Antibody Fv variants against a bacterial lactoylglutathione lyase-like lyase

Target, lactoylglutathione lyase-like lyase: MLDHAILTVSNIEVSVAFYEAALKPLSIKFLAPYKGSDGHPDLWGFGTGKNIFFWLKHGKPHPEAIHLGFVAESNDVVDAFYKASIAAGAKENISPRARIEYYPGYYAADVFDPDGYSFEAVHKN

Starting Fv, with heavy (H:) and light (L:) chains each numbered sequentially: VH: EVQLVQSGAEVKKPGASVKVSCKASGYTLIDNGMHWVRQAPGQGLEWIGGINLERDMIFYRRKFQGRVTMTADTSTSTVYMELSSLRSEDTAVYYCAREMDDAYWVLEYWGQGTLVTVSS VL: DVQVTQSPSSLSASVGDRVTITCRSSQSIKFVTAFDRLSWYLHKPGKAPQLLIYEASTRASGVPDRFSGSGSGTDFTLTISSLQPEDFATYYCQQFYLDTSTFGQGTKVEIK

Co-folded model of the target and the binder:
């Protein structure tokens, strides 16, 4: 089980605002900063309740290196994720649809974030 | 039952320092963030800063950076706020306040307040 | 810096009145609309502040249902549907933005 991920973004304020809007249909929010010391970077944490599992770090982005998929509770949540992401300024990639080429019941949408990272919401029926 | 009991009132001269304590009971100090908020006479509430022991982090409002130090002693379940280079406008009631269990930076439990008077 | 402005600064009301208090953030509209971390507190002289509402609209434990919060982005509202004698106090909103917390200036609700 993955405990957390850290994504390196070029502008923290832009990316925090983007992911707060884009991940809202998934009930994922910005929860807290982590102030670095002794060479540890500052981090900006997203999650649910007090469970933080998605962190942003300032630095040089590497958008070709990673793709993230977030669990969606339903196809309707995948649709809402896509609309919220586009409204927040995401570049469209794959609009919500069944991805039967992966397996029956795979329903997902993909977008690009402000730094060009691709990410998706997926519901598995 | 969560309780926050603060140290008693203090009278200080300009230029001095004050250290206010906040003793916590009814929970484990490391589990929740602790914040400090003040109210000067005739003024509103003003956030000073906070300490999060679980994440080993301290946050200060910019206007207080360089004058405020927040520390904790887990063996006595006590958080401290020290304010240095005191001025007359630092006269206020100082509160400690603990974050709620389910959300960061939401202040559910408050101490009784500590009056700090700065006068010449 | 983010500033949080309450309106009105004071009001006079009678028991049973509906009271509405607003809170507005000076944060850029583009960025603040992503944050709904706004809380409401009640404060009486000689007592510690009391949490009423958090996350814009969630009532804290033990808070009567006459208190409700609404809004998002930069504009937030606290409503007291039927003012009670114990509700005469000063009310503060509080916004958490990134690594800083800011209180509004307060709204004093006085008996008419």
């Amino acid at each position: 089980m993955l405990d957390h991920a850290i994504l390196t973004v070029s502008n923290i304020e832009v990316s925090v605002a983007f992911y707060e809007a884009a991940l809202k249909p998934l009930s994922i929010k910005f929860l807290a900063p982590y102030k670095g010391s002794d060479g540890h970077p500052d981090l900006w944490g997203f999650g649910t309740g007090k469970n933080i599992f998605f962190w942003l770090k300032h630095g040089k982005p590497h958008p070709e290196a990673i793709h993230l998929g977030f669990v969606a509770e339903s196809n309707d949540v995948v649709d809402a994720f896509y609309k919220a992401s586009i409204a927040a300024g995401a570049k469209e990639n794959i609009s919500p649809r069944a991805r039967i080429e992966y397996y029956p019941g795979y329903y997902a949408a993909d977008v690009f974030d402000p730094d060009g990272y691709s990410f998706e919401a997926v519901h598995k029926n | 039952e969560v309780q926050l009991v603060q140290s008693g009132a203090e009278v200080k001269k300009p230029g001095a320092s004050v250290k206010v304590s906040c003793k916590a009971s009814g929970y484990t100090l490391i589990d929740n963030g602790m914040h400090w908020v003040r109210q000067a006479p005739g003024q509103g509430l003003e956030w000073i800063g906070g300490i999060n022991l679980e994440r080993d982090m301290i946050f200060y409002r910019r206007k207080f950076q360089g004058r405020v130090t927040m520390t904790a002693d887990t063996s006595t379940s006590t958080v401290y706020m020290e304010l240095s280079s005191l001025r007359s406008e630092d006269t206020a009631v100082y509160y400690c306040a603990r974050e709620m269990d389910d959300a960061y930076w939401v202040l559910e439990y408050w101490g009784q307040g500590t009056l700090v008077t700065v006068s010449s | 810096d983010v500033q949080v402005t309450q309106s009105p600064s004071s009001l006079s009301a009678s028991v049973g009145d509906r009271v509405t208090i607003t809170c507005r953030s000076s944060q850029s509209i583009k960025f603040v609309t992503a944050f709904d971390r706004l809380s409401w507190y009640l404060h009486k002289p000689g007592k510690a502040p009391q949490l009423l509402i958090y996350e814009a609209s969630t009532r804290a434990s033990g808070v009567p249902d006459r208190f409700s919060g609404s809004g998002s982005g930069t504009d937030f509202t606290l409503t007291i549907s039927s003012l009670q004698p114990e509700d005469f106090a000063t009310y503060y909103c509080q916004q958490f933005y990134l690594d800083t917390s800011t209180f509004g200036q307060g709204t004093k609700v006085e008996i008419k």

All structures and binding outcomes here are computed predictions, and none has been measured in an assay.

Round 1. Predicted binding deteriorates after L:Asp99Gly. This CDR-L3 aspartate rests against target Pro33 and forms a salt bridge with target Lys35, whereas the variant cannot be placed reliably. Glycine removes the side chain and may also loosen the loop.

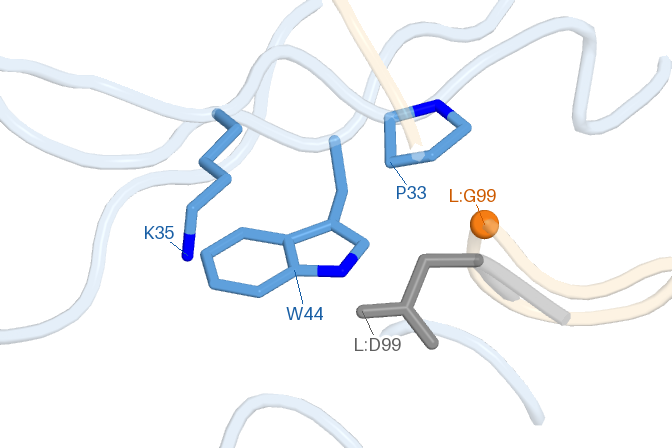
L:Asp99Gly beside target Pro33, Lys35 and Trp44, with the old side chain gray, the new one orange and target residues blue. Here and below, any dashes link polar atoms that lie close in one sampled model; the text follows the consensus of the predictions, so the two can differ.

Round 2. The H:Phe59Met/L:Glu55Arg variant is predicted to bind worse than the starting design. The CDR-H2 phenylalanine lies against target Pro33 and Lys35, and the CDR-L2 glutamate pairs with target Lys29. Arginine facing that lysine probably brings repulsion, but the new pose is uncertain and either swap could be responsible.

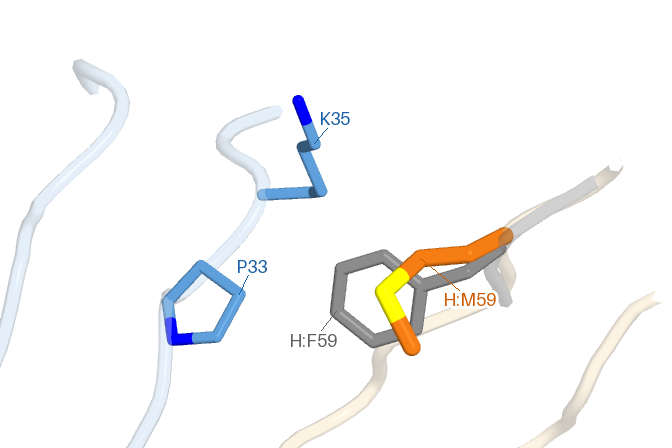
H:Phe59Met, overlaid on the earlier pose, with target Pro33 and Lys35.

Round 3. The model estimates that L:Ala34Leu/L:Glu55Asp diminishes binding. The CDR-L1 alanine only grazes target Glu20 and Ala21, on a helix. Leucine may crowd that spot, while aspartate keeps the charge of L:Glu55 with less reach toward target Lys29. Without a dependable pose or separate swaps, both explanations are tentative.

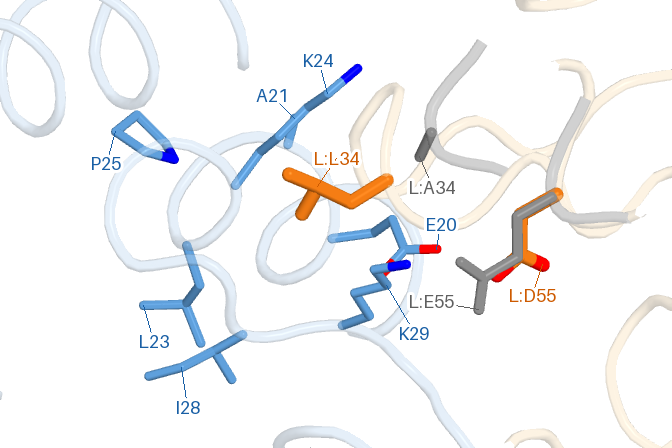
L:Ala34Leu/L:Glu55Asp, overlaid on the earlier pose, near target Glu20, Ala21, Lys24 and Lys29.

Round 4. Introduce L:Tyr97Asn and the result is a decline in predicted binding. This CDR-L3 tyrosine makes only marginal contact with target Glu13, and the variant has no clear placement. The contacts do not explain the loss, though the ring might support its own loop.

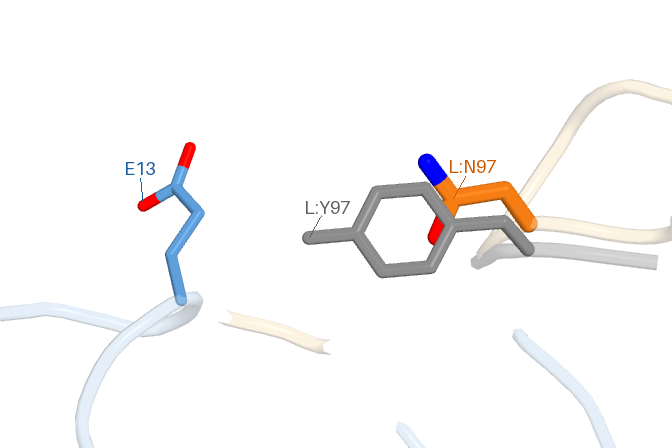
L:Tyr97Asn beside target Glu13.

Round 5. Modelling places L:Arg37Ser below the best design so far. The CDR-L1 arginine forms a salt bridge with target Glu20 and a hydrogen bond to the backbone of target Phe30, engaging both a helix and a strand. The variant's pose is unresolved, but serine is uncharged and probably too short to span the two.

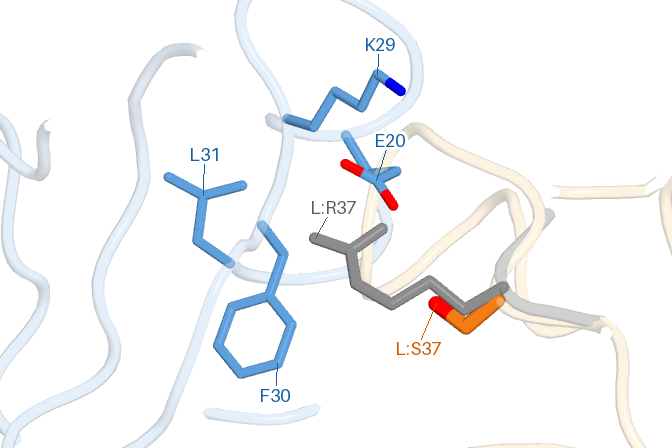
L:Arg37Ser, overlaid on the earlier pose, with target Glu20, Lys29, Phe30 and Leu31.

Round 6. Computed binding deteriorates after H:Asp102Phe/L:Leu98Tyr. The CDR-H3 aspartate just brushes target Gly49 and Lys50, while the CDR-L3 leucine nestles among target Glu13, Val16, Phe30 and Trp44. Tyrosine may be too bulky for that largely hydrophobic patch, although no reliable pose emerges and the heavy-chain swap may share the cost.

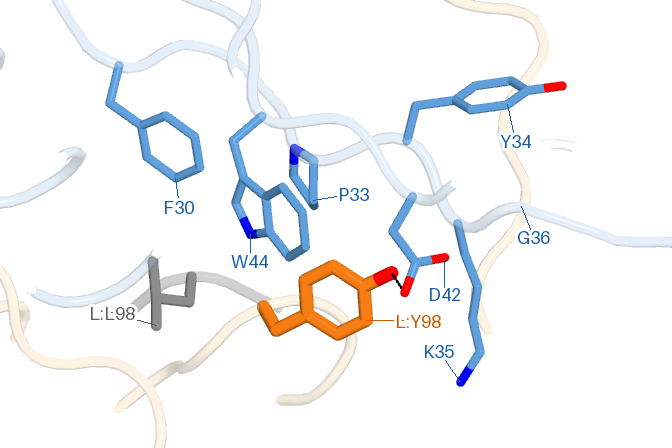
L:Leu98Tyr with target residues including Phe30, Pro33 and Trp44.

Round 7. Compared with the starting design, L:Val32Ser is predicted to bind better, and it is carried forward. Neither residue holds a stable target contact from this CDR-L1 position. Elsewhere, L:Asp36 gains a salt bridge with target Lys29, and L:Asp99 loses its bridge with target Lys35. The benefit seems indirect, perhaps because a small polar residue lets the loop settle differently.

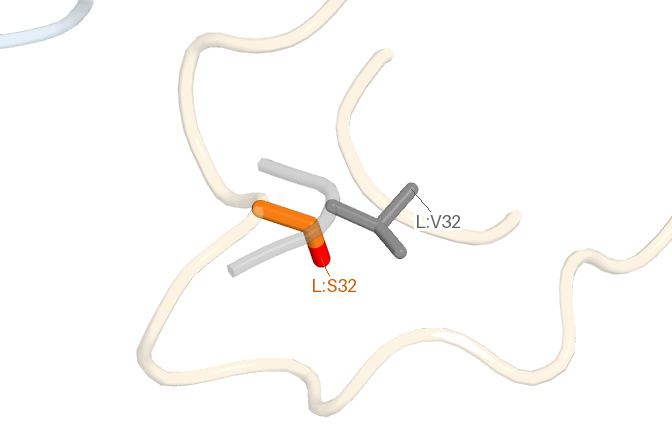
L:Val32Ser, with no target residue near enough to draw.

Round 8. The model estimates that L:Lys30Leu boosts binding, so this swap is kept too. The CDR-L1 lysine has no consistent partner, whereas leucine lies against target Glu13, and L:Phe96 gains contact with target Ala32. Leucine probably covers the glutamate's aliphatic stem, since even a charged residue offers nonpolar surface.

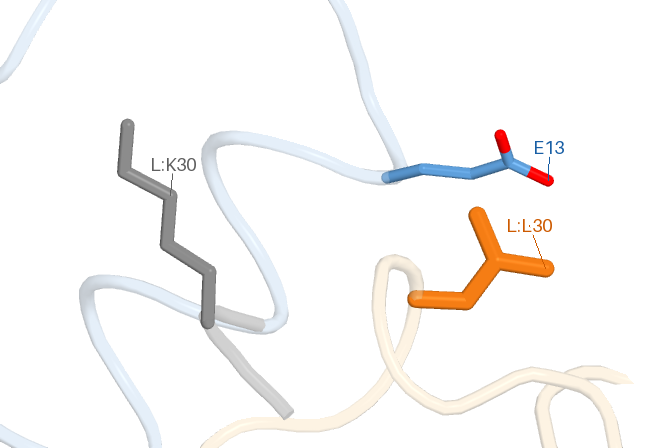
L:Lys30Leu beside target Glu13, with the old binder overlaid on the new pose.

Round 9. The prediction for H:Met57Ser/H:Met100Thr falls below the best design so far. In CDR-H2, methionine touches target Tyr34 and Lys35, while serine touches only the lysine and hydrogen-bonds to its backbone, and H:Phe59 picks up the tyrosine. In CDR-H3, threonine preserves the backbone hydrogen bond to target Lys50. L:Ala34 also loses target Ala21, and L:Arg37 parts from the like-charged target Lys29. The new hydrogen bond may not repay the lost packing, but the swaps are not tested apart.

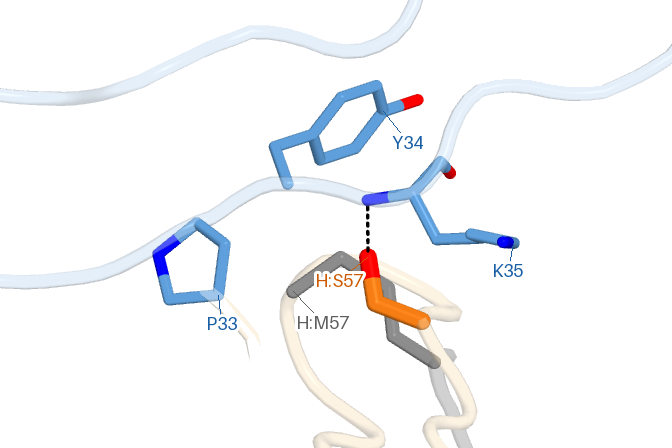
H:Met57Ser with target Pro33, Tyr34 and Lys35.

Round 10. Predicted binding deteriorates sharply after H:Phe59Gln. The phenylalanine covers target Pro33 and Lys35, and the variant cannot be positioned with confidence. A proline ring and a lysine's carbon chain probably suit an aromatic face much better than a flexible, polar amide.

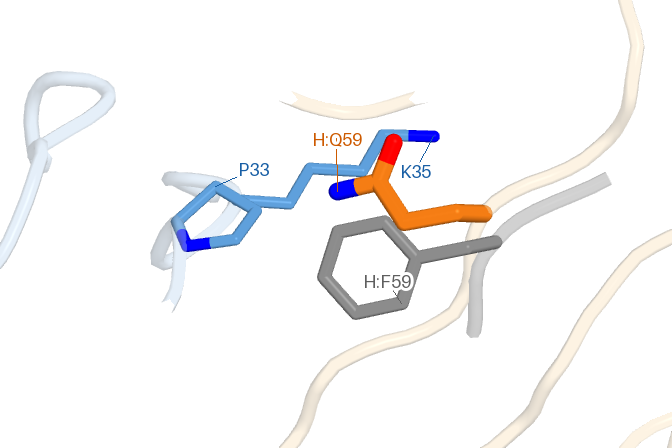
H:Phe59Gln with target Pro33 and Lys35.

Round 11. Against the best design so far, the modelled binding of L:Leu30His is far worse. Histidine loses the leucine's contact with target Glu13 and finds no lasting replacement, while L:Arg37 shifts from target Lys29 to Phe30. With lysine also ranking below leucine, this position appears to prefer a nonpolar side chain, though one lost contact hardly explains so large a drop.

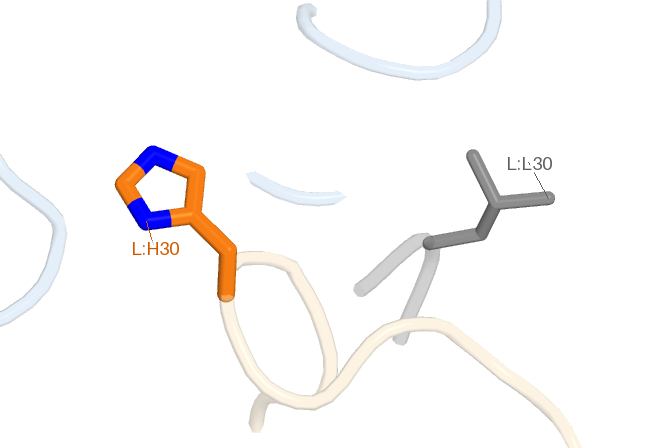
L:Leu30His, with the old binder overlaid on the new pose and no target residue near enough to draw.

Round 12. The model estimates that L:Leu98Phe greatly diminishes binding. Both residues touch target Glu13, Val16 and Trp44. Elsewhere, H:Met57, H:Trp105 and L:Ala34 lose target Lys35, Pro33 and Ala21 respectively, although L:Asp99 regains its salt bridge. The larger ring may nudge the whole Fv out of position, which would also fit the tyrosine variant in round 6.

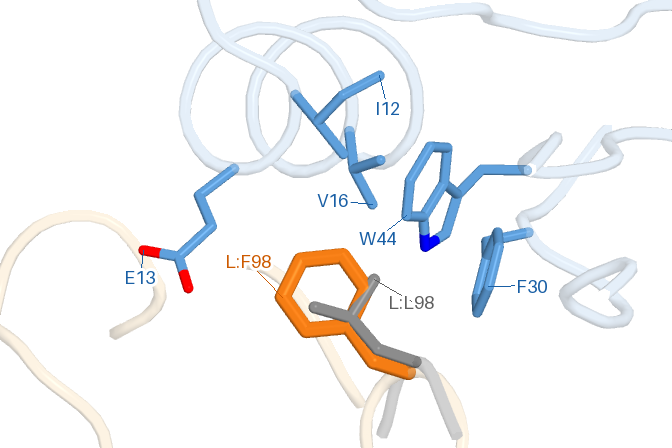
L:Leu98Phe among target Ile12, Glu13, Val16, Phe30 and Trp44.

Round 13. Introduce H:Arg55Met/L:Phe96Thr and predicted binding declines steeply. The CDR-H2 arginine leans on target Tyr34, and the CDR-L3 phenylalanine spans target Phe30, Ala32 and Pro33. Threonine is probably too small to cover this hydrophobic stretch of strand, but the variant has no trustworthy pose and losing the arginine may matter too.

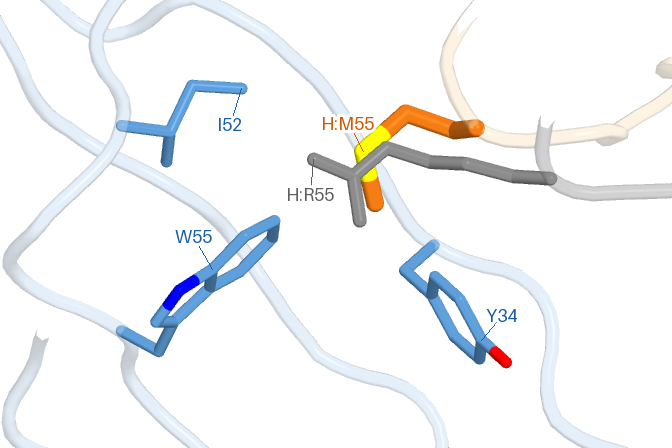
H:Arg55Met with target Tyr34, Ile52 and Trp55.

Round 14. Modelling places H:Met100Thr/L:Phe35Asn above the best design so far, and both swaps are kept. Threonine retains the backbone hydrogen bond to target Lys50. In CDR-L1, phenylalanine presses against target Glu20, which asparagine scarcely reaches. That glutamate gains a hydrogen bond from L:Ser32 and is no longer close to the like-charged L:Asp36. L:Arg37 gains packing with target Phe30, while L:Ala34 leaves target Glu20 and Ala21. A better polar setting for the glutamate may explain the gain, but neither swap is isolated, and the threonine also appears in the lower-ranked pair of round 9.

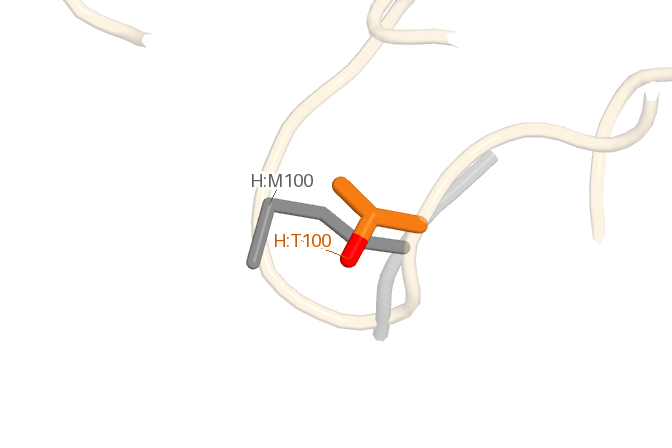
H:Met100Thr, with no target residue near enough to draw.

Round 15. The prediction puts L:Ala34Gln below the best design so far. The alanine now touches target Lys24, and glutamine keeps that contact while adding a hydrogen bond. L:Leu98 gains contact with target Glu13, but H:Met57 loses target Lys35. These changes do not clearly explain the decline, though together with the leucine in round 3 they suggest that a small residue fits best here.

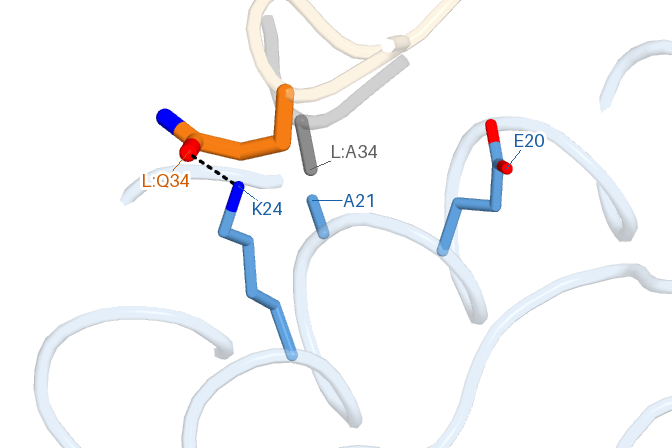
L:Ala34Gln with target Glu20, Ala21 and Lys24.

The best design overall comes from round 14. It carries H:Met100Thr/L:Lys30Leu/L:Val32Ser/L:Phe35Asn, has a confidently modelled interface and is predicted to bind far better than the starting Fv.

Final Fv: VH: EVQLVQSGAEVKKPGASVKVSCKASGYTLIDNGMHWVRQAPGQGLEWIGGINLERDMIFYRRKFQGRVTMTADTSTSTVYMELSSLRSEDTAVYYCARETDDAYWVLEYWGQGTLVTVSS VL: DVQVTQSPSSLSASVGDRVTITCRSSQSILFSTANDRLSWYLHKPGKAPQLLIYEASTRASGVPDRFSGSGSGTDFTLTISSLQPEDFATYYCQQFYLDTSTFGQGTKVEIK

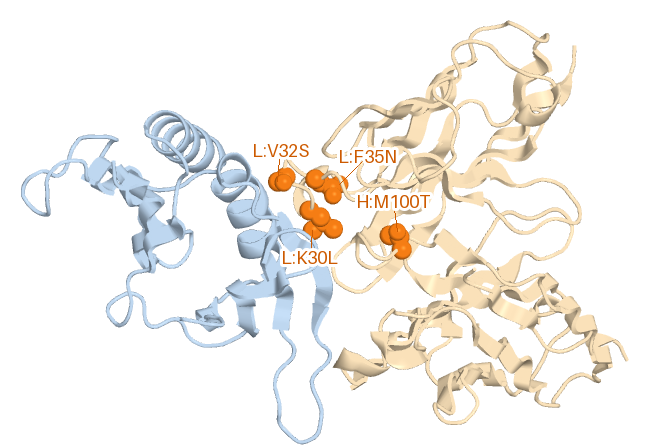
The final complex, with the target pale blue, the binder pale orange and side chains that differ from the start as orange spheres.

The predictions favor hydrophobic cover for the target's strand from Phe30 to Tyr34. Aromatic rings at H:Phe59, H:Trp105 and L:Phe96 gather around target Pro33, with H:Met57 alongside, and H:Tyr104 covers target Leu31, Ala32, Lys50 and Ile52. The patch at target Val16 and Trp44 prefers L:Leu98 to a larger ring.

Around that core, the favored design pairs charges: L:Arg37 with target Glu20, L:Asp36 and L:Glu55 with target Lys29, and H:Glu99 with target Lys50. H:Glu99, H:Tyr104, H:Trp105 and L:Asp36 are never swapped, so their roles rest on modelled contacts alone. In CDR-L1, the predictions favor small, polar L:Ser32 near target Glu20, compact L:Ala34 and nonpolar L:Leu30, although the leucine's contact with target Glu13 is not part of the final interface.

The predictions argue against glutamine at H:Phe59, aromatics at L:Leu98, and cutting back L:Arg37, L:Tyr97 or L:Asp99. Paired swaps also caution against shrinking L:Phe96 and against shortening L:Glu55 or reversing its charge. An added hydrogen bond or salt bridge is no assurance of better predicted binding when packing elsewhere is lost.